The target is the head-tail adaptor protein from Andrewesvirinae: MTQSGLLDRRIELGNIKWVTDDEGFQQQVFVPFAKPWAQIKNSEEPVEINDGKETVTVERVTFKIYYREGITKAMLVRYNKKEYQINGIFNPNFRNEYLILTASTENSRGNIASTGDQNG

The starting binder is a 123-residue nanobody: EVQLVESGGGLVKPGGSLRLSCAASGRRFSFLVMAWFRQAPGKEREFVSAIGVNGDTNYADSVKGRFTISRDNAKNSLYLQMNSLRAEDTAVYYCAAIRNLLSPLRNGKLDYWGQGTLVTVSS

Co-folded model of the target and the binder:
């Protein structure tokens, strides 16, 4: 029996564009391009910065989707209220069956006294 | 915490060029929307240019065609190439950054600011 390796999570692919908001400030907005189903694999990687005084976590994600044209590394993936930068687009064996999008985001951390330190 | 340090300011004659640099530390630079602001004496700080995480750029009308913003994520650096400088470009130039990719770049309200570098355009 075939195990489910199905594309079972909804993601959003889109461009970002500069606009001027209604108060005159510059702002980027997300312009949806596609909302494919994806298989998601992720990991977190702590990175020490500022001579070990601060640790941030980089979330690295692979989104496997069905093949489609028009996807570029200038786009973002939006999933679970986070935006991920696309680092790579891979078409396995050039078969036009799937695309593997490698992407990353940084989880925010700071030395904020009000909520305690976060691990990374 | 991100620390931003500007450099490259100085005195230049009208029509001249300068290249400003901003070195970033503390956080991964590639996750930040980066911007330049400037403040002339007696005026409010104003938007000059911004560059998004995907490299898409935006410019104030007053500098379009003369200034070019760029970033080098491998070196954690932001740049502003300023050409055809005018006396009106005299100001302290600030490097700034915001973590939330989709937030407005409100004047003076970005998350991180450098200390500024002075550019003087004078005959």

Residues are numbered sequentially along each chain, without an antibody numbering scheme. All structures and binding effects are computed rather than measured.

The site consists mostly of β-strands. Target Trp18 is surrounded by binder Val33, Ala50, Asp56, Asn58 and Leu105. The binder's CDR3 loop runs along target residues 25–29 and reaches Glu23, while CDR1 covers a patch around target Val58, Gln85 and Glu106. Each mutant is compared with its parent, the best design so far, which is initially the starting nanobody.

Scoring of Gly52Trp+Asn54Pro places its predicted binding below the parent's. In CDR2, Trp52 gains packing against target Ile16, Leu76 and Gln85, but Pro54 gives up the asparagine's contacts with target Ile16 and Ala74, including a hydrogen bond to the Ala74 backbone. Binder Asp56 also trades its backbone hydrogen bond to target Trp18 for a different one. The added bulk may not repay these changes, though neither mutation is isolated.

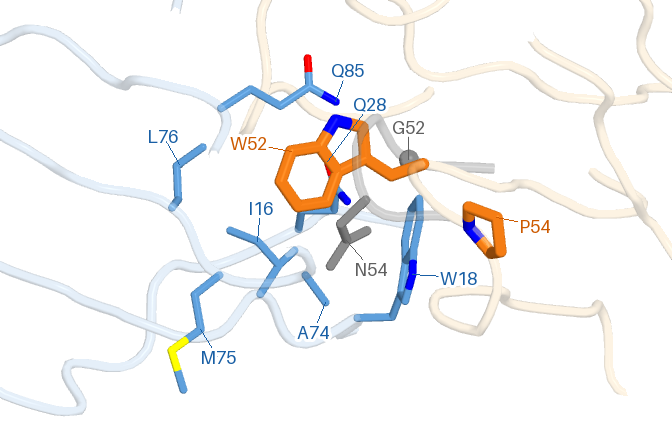
Gly52Trp+Asn54Pro near target Ile16, Ala74, Leu76 and Gln85, with old side chains in gray, new ones in orange and target residues in blue. Each close-up shows one of several predicted models, with close polar atoms joined by dashes; the description keeps to bonds found in a majority of the models.

In silico, Asn58Ser should not appreciably alter affinity. Like asparagine, serine at this CDR2 position lies against target Trp18 and hydrogen-bonds to Gln26, so a smaller polar group seems sufficient. The parent is retained.

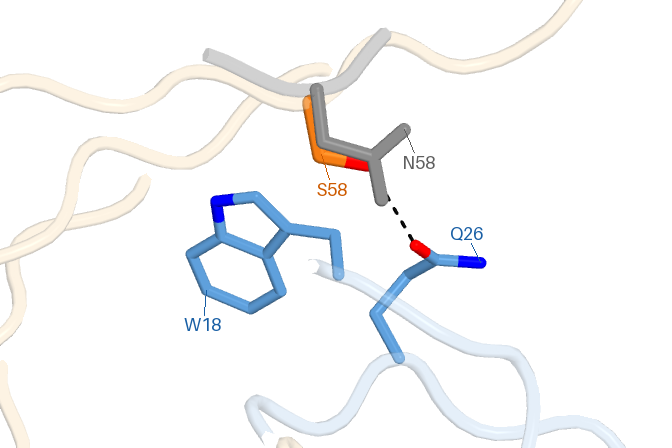
Asn58Ser beside target Trp18 and Gln26.

Introducing Leu105Trp is predicted to lower binding sharply. In the parent, this CDR3 leucine rests on target Trp18 and forms a main-chain hydrogen bond with Gln26. The mutant cannot be placed reliably on the target, so its contacts are unknown, but an indole may be too large for a spot where the two backbones meet.

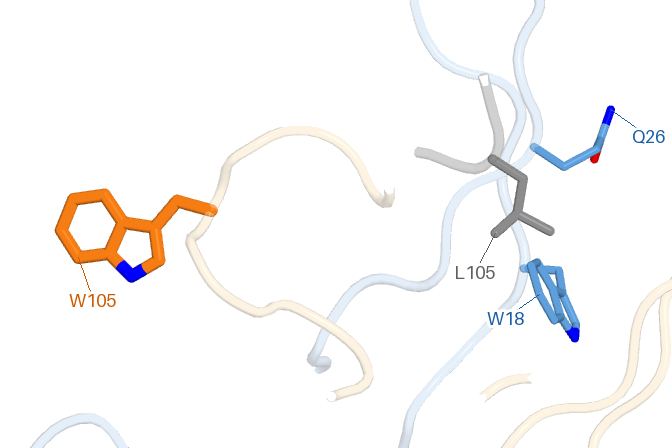
Leu105Trp overlaid on the parent's pose, with target Trp18 and Gln26.

Ser30Met+Ser103Lys leaves the binder's expected potency about the same. Binder residue 30 keeps its backbone hydrogen bond to target Gln85, and residue 103 still only grazes target Gln26 and Gln27. Neither side chain appears to do much at the interface, and neither mutation is kept.

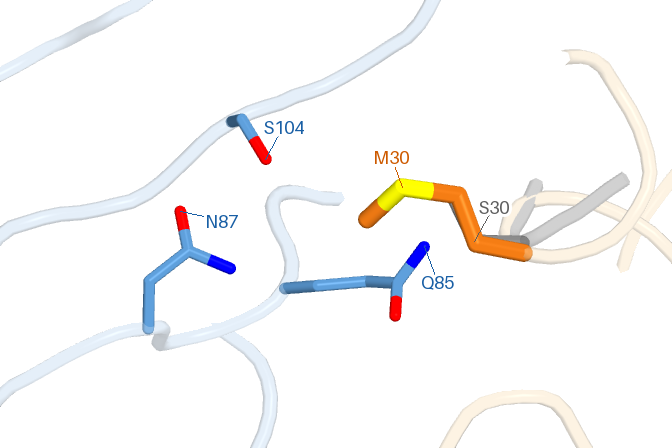
Ser30Met near target Gln85, Asn87 and Ser104.

When Arg106Tyr is modeled, the complex is strongly destabilized. The parent's CDR3 arginine forms a salt bridge with target Glu23 and lies against Phe25, whereas the mutant has no dependable binding geometry. A rigid, largely nonpolar ring may fit poorly beside this acidic target loop.

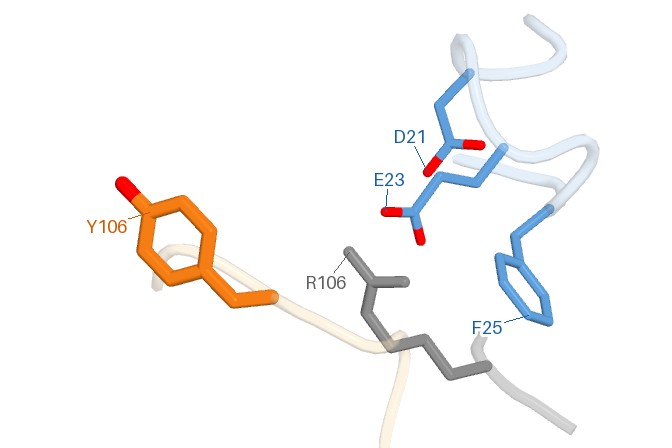
Arg106Tyr overlaid on the parent's pose, with target Asp21, Glu23 and Phe25.

Evaluation of Phe31Gly+Leu105Glu puts its computed binding far below the parent's, with no trustworthy structure for the complex. Glycine removes a CDR1 ring that contacts target Val58, Gln85, Ser104, Thr105 and Glu106, while glutamate puts a charge where leucine meets target Trp18. Either loss of hydrophobic packing could be responsible.

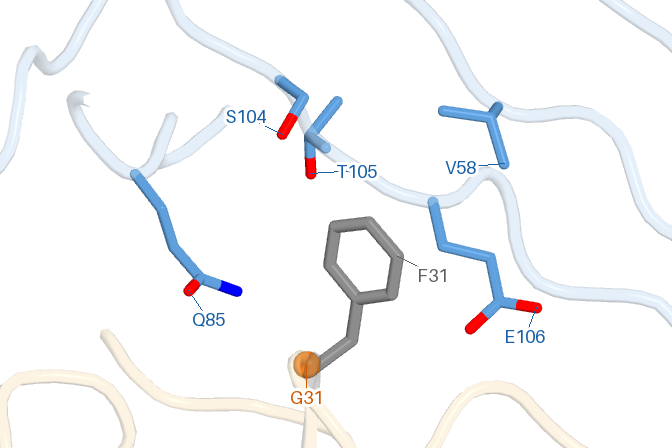
Phe31Gly with target Val58, Gln85, Ser104, Thr105 and Glu106.

By calculation, Ser103Met+Arg106Lys should leave affinity essentially unchanged. Binder Lys106 reproduces the salt bridge to target Glu23 and the contact with Phe25, as suits another long, flexible cation, and binder Met103 stays at the margin. Binder Leu105 gains packing on target Gln26, while binder Phe31 loses target Ser104. The parent stands.

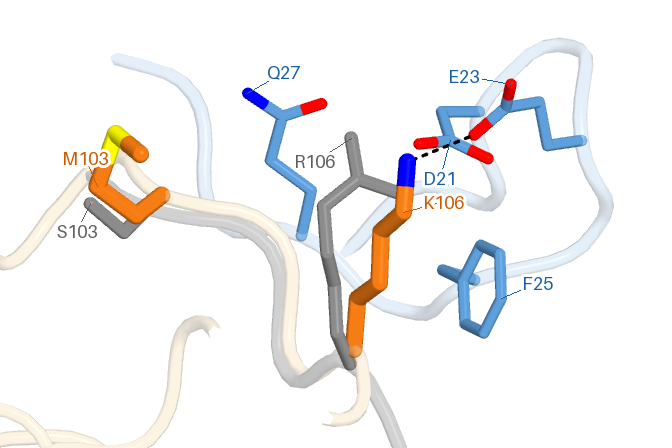
Ser103Met+Arg106Lys near target Asp21, Glu23, Phe25 and Gln27.

Introducing Asp56Asn+Arg106Leu is expected to weaken binding greatly. In the parent, Asp56 packs against target Trp18 and shares a backbone hydrogen bond with it, but the mutant's placement is too uncertain to show what survives. A hydrophobic leucine may be unwelcome near target Glu23, although the CDR2 mutation could also contribute.

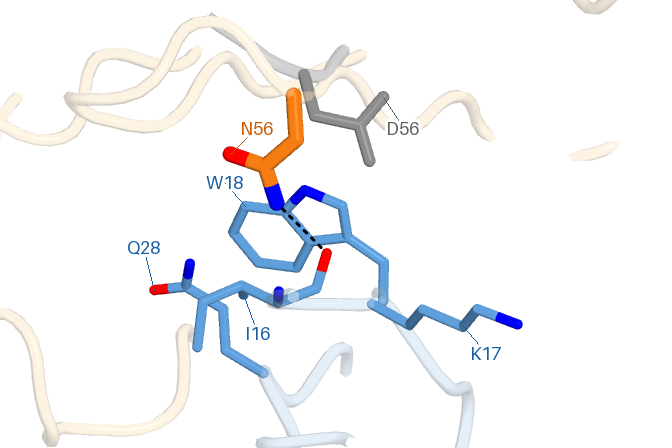
Asp56Asn near target Ile16, Lys17, Trp18 and Gln28.

Arg27Leu+Arg106Thr renders the modeled binder neither more nor less potent. Binder residue 27 remains peripheral, and Thr106 keeps contact with target Phe25 without bridging to Glu23. The salt bridge therefore seems dispensable, at least in this pairing, where a small polar residue takes arginine's place. Neither mutation is carried forward.

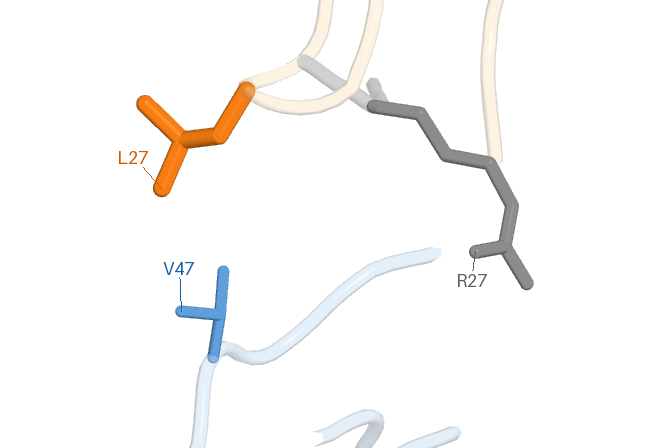
Arg27Leu near target Val47, with the parent overlaid on the mutant's pose.

When Thr57Met is modeled, the complex is essentially unaffected. Both side chains at this CDR2 position only brush target Trp18, which probably explains the indifference. The parent is unchanged.

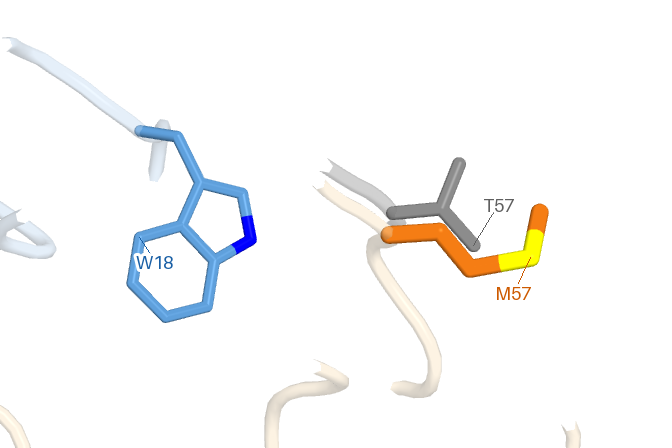
Thr57Met beside target Trp18.

Scoring of Gly52Trp+Val53Thr ranks its predicted binding far below the parent's. The parent's Gly52 sits at the edge of target Trp18 and Gln28, and its Val53 rests on target Gln85. No reliable complex emerges for the mutant. This and the earlier mutant containing Trp52 both fare poorly, which suggests crowding without isolating it.

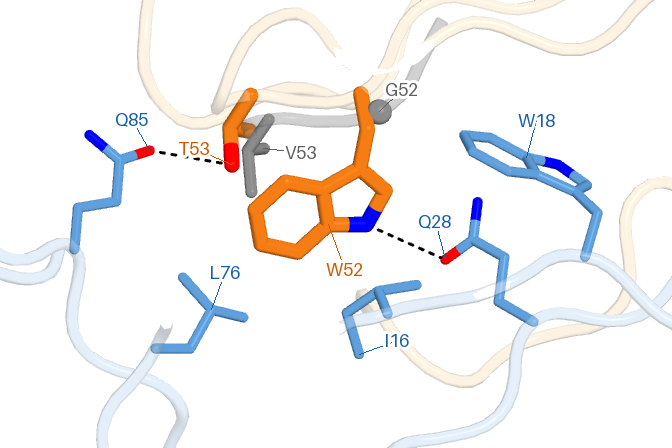
Gly52Trp+Val53Thr near target Ile16, Trp18, Gln28, Leu76 and Gln85.

In silico, Val33Met should lower affinity. Like valine, the CDR1 methionine meets target Trp18, but the backbone hydrogen bond to that tryptophan passes from binder Asp56 to Thr57. This suggests that the longer side chain disturbs the fit of neighboring CDR2.

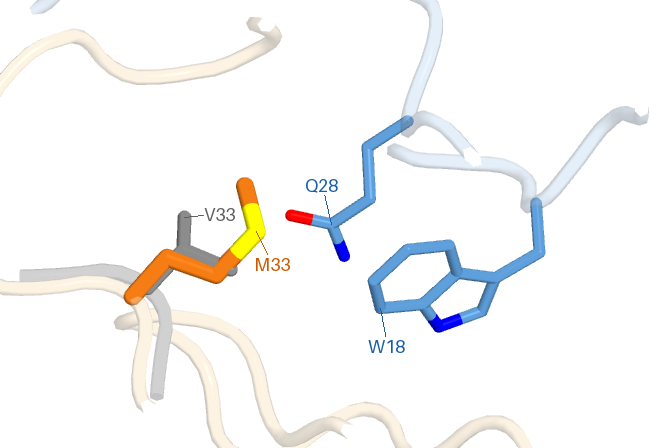
Val33Met beside target Trp18 and Gln28.

Introducing Phe31Leu is predicted to reduce binding. Leucine retains target Thr105 and Glu106 but no longer reaches Val58, Gln85 or Ser104. Binder Ser30 and Val53 also lose their hold on target Gln85, so the broad aromatic ring appears to seat its neighbors as well as fill the patch.

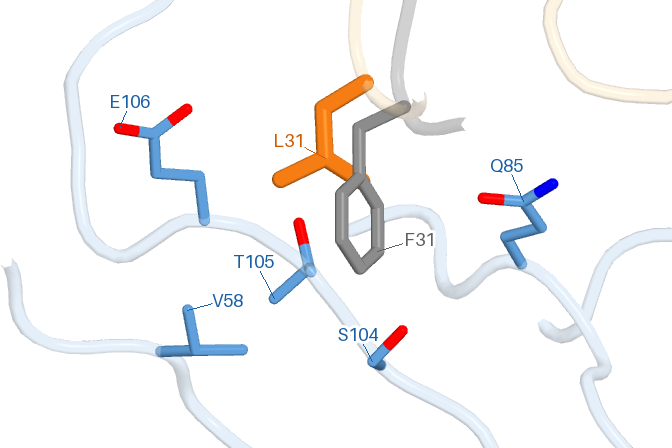
Phe31Leu with target Val58, Gln85, Ser104, Thr105 and Glu106.

Asn58Trp renders the binder less potent in the prediction. Tryptophan lies against target Trp18 and Gln26 but lacks the hydrogen bond to Gln26 that both asparagine and serine make. That polar contact seems worth more than extra aromatic surface.

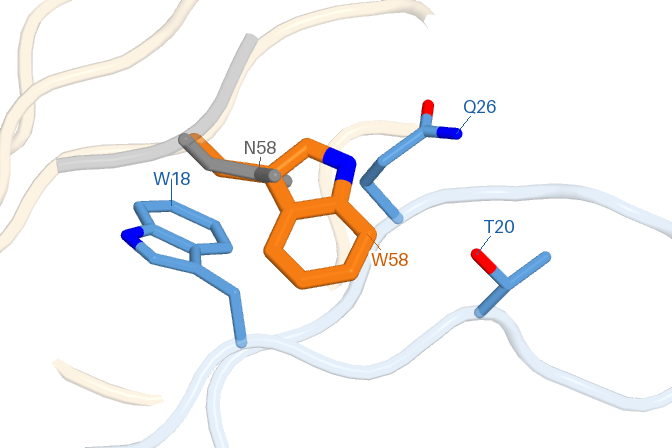
Asn58Trp near target Trp18, Thr20 and Gln26.

When Gly26Ile is modeled, the complex is destabilized. The CDR1 glycine only skims target Ile49, and isoleucine finds no lasting partner, so the contacts do not explain the loss.

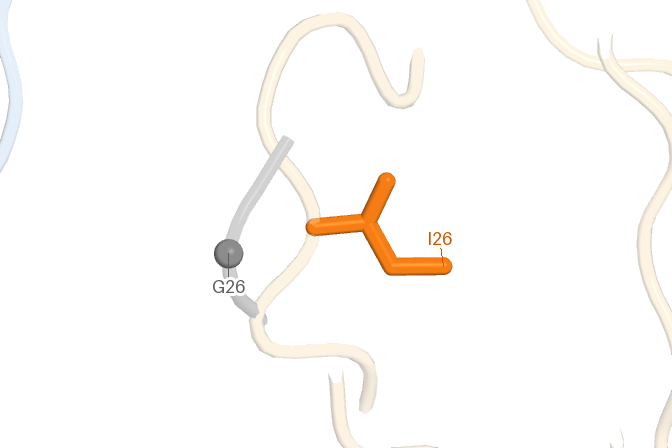
Gly26Ile, with the parent overlaid on the mutant's pose and no target residue near enough to draw.

Evaluation of Arg28Leu places its computed binding above the parent's. The CDR1 arginine lies on target Val47 and Val58, close to the like charge of target Arg60, whereas leucine settles against target Val56 and Glu106. Binder Arg27 gains a salt bridge with target Glu45 and packing on Val47, and binder Glu1 meets target Asn50. A neutral aliphatic residue plausibly suits this valine-rich surface. This mutant becomes the parent.

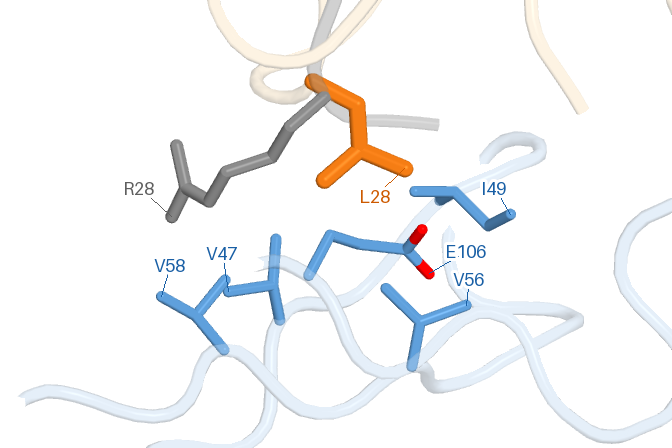
Arg28Leu among target Val47, Ile49, Val56, Val58 and Glu106.

In silico, Leu105Phe should lower affinity relative to the new parent. Phenylalanine keeps target Trp18 and the main-chain bond to Gln26 but loses packing on Gln26, and binder Arg27 loses its salt bridge to target Glu45. As with tryptophan, an aromatic ring seems to fit less well than leucine.

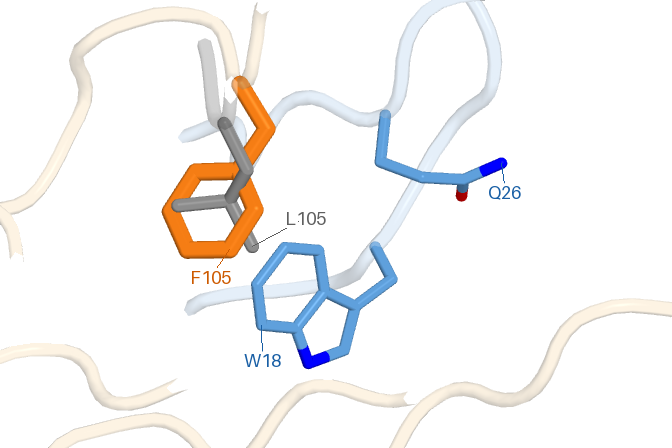
Leu105Phe beside target Trp18 and Gln26.

Introducing Leu102Phe+Ser103Ala is expected to raise binding. In CDR3, Phe102 preserves the backbone hydrogen bond to target Gln27 and the packing on Gln28, Val29 and Glu83, and also reaches target Phe30. Binder Leu101 gains a backbone hydrogen bond to target Gln28, although binder Arg106 loses a salt bridge to target Asp21. Binder Ala103 remains marginal, so the ring is a plausible cause, but the mutations are not separated. Both are kept.

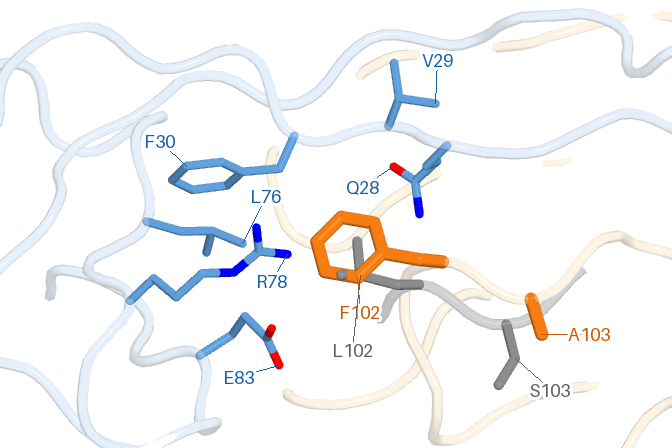
Leu102Phe+Ser103Ala near target Gln28, Val29, Phe30 and Glu83.

The best design is Arg28Leu+Leu102Phe+Ser103Ala, predicted to bind far better than the starting nanobody: EVQLVESGGGLVKPGGSLRLSCAASGRLFSFLVMAWFRQAPGKEREFVSAIGVNGDTNYADSVKGRFTISRDNAKNSLYLQMNSLRAEDTAVYYCAAIRNLFAPLRNGKLDYWGQGTLVTVSS

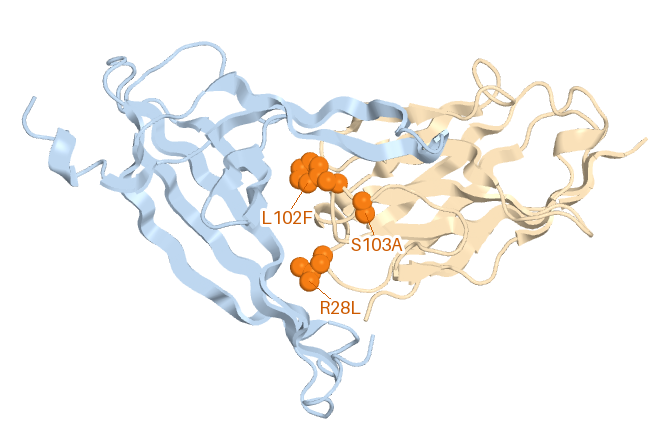
The final complex, with the target in pale blue, the binder in pale orange and mutated side chains as orange spheres.

The predictions favor a binder with Phe31 across the patch around target Gln85, its Val33 and Leu105 against target Trp18, and CDR3 backbone hydrogen bonds along target Gln26 to Gln28. They also favor leucine at binder position 28, a small hydrogen-bonding residue at 58, and phenylalanine at 102 paired with alanine at 103. Binder position 106 accepts arginine, lysine or threonine in the combinations tried, and 30, 57 and 103 tolerate change. The predictions disfavor shrinking binder residue 31, enlarging 26, 33 or 58, and placing aromatics at 105 or tyrosine at 106. Tryptophan at 52 and leucine at 106 are also suspect, on the evidence of double mutants alone.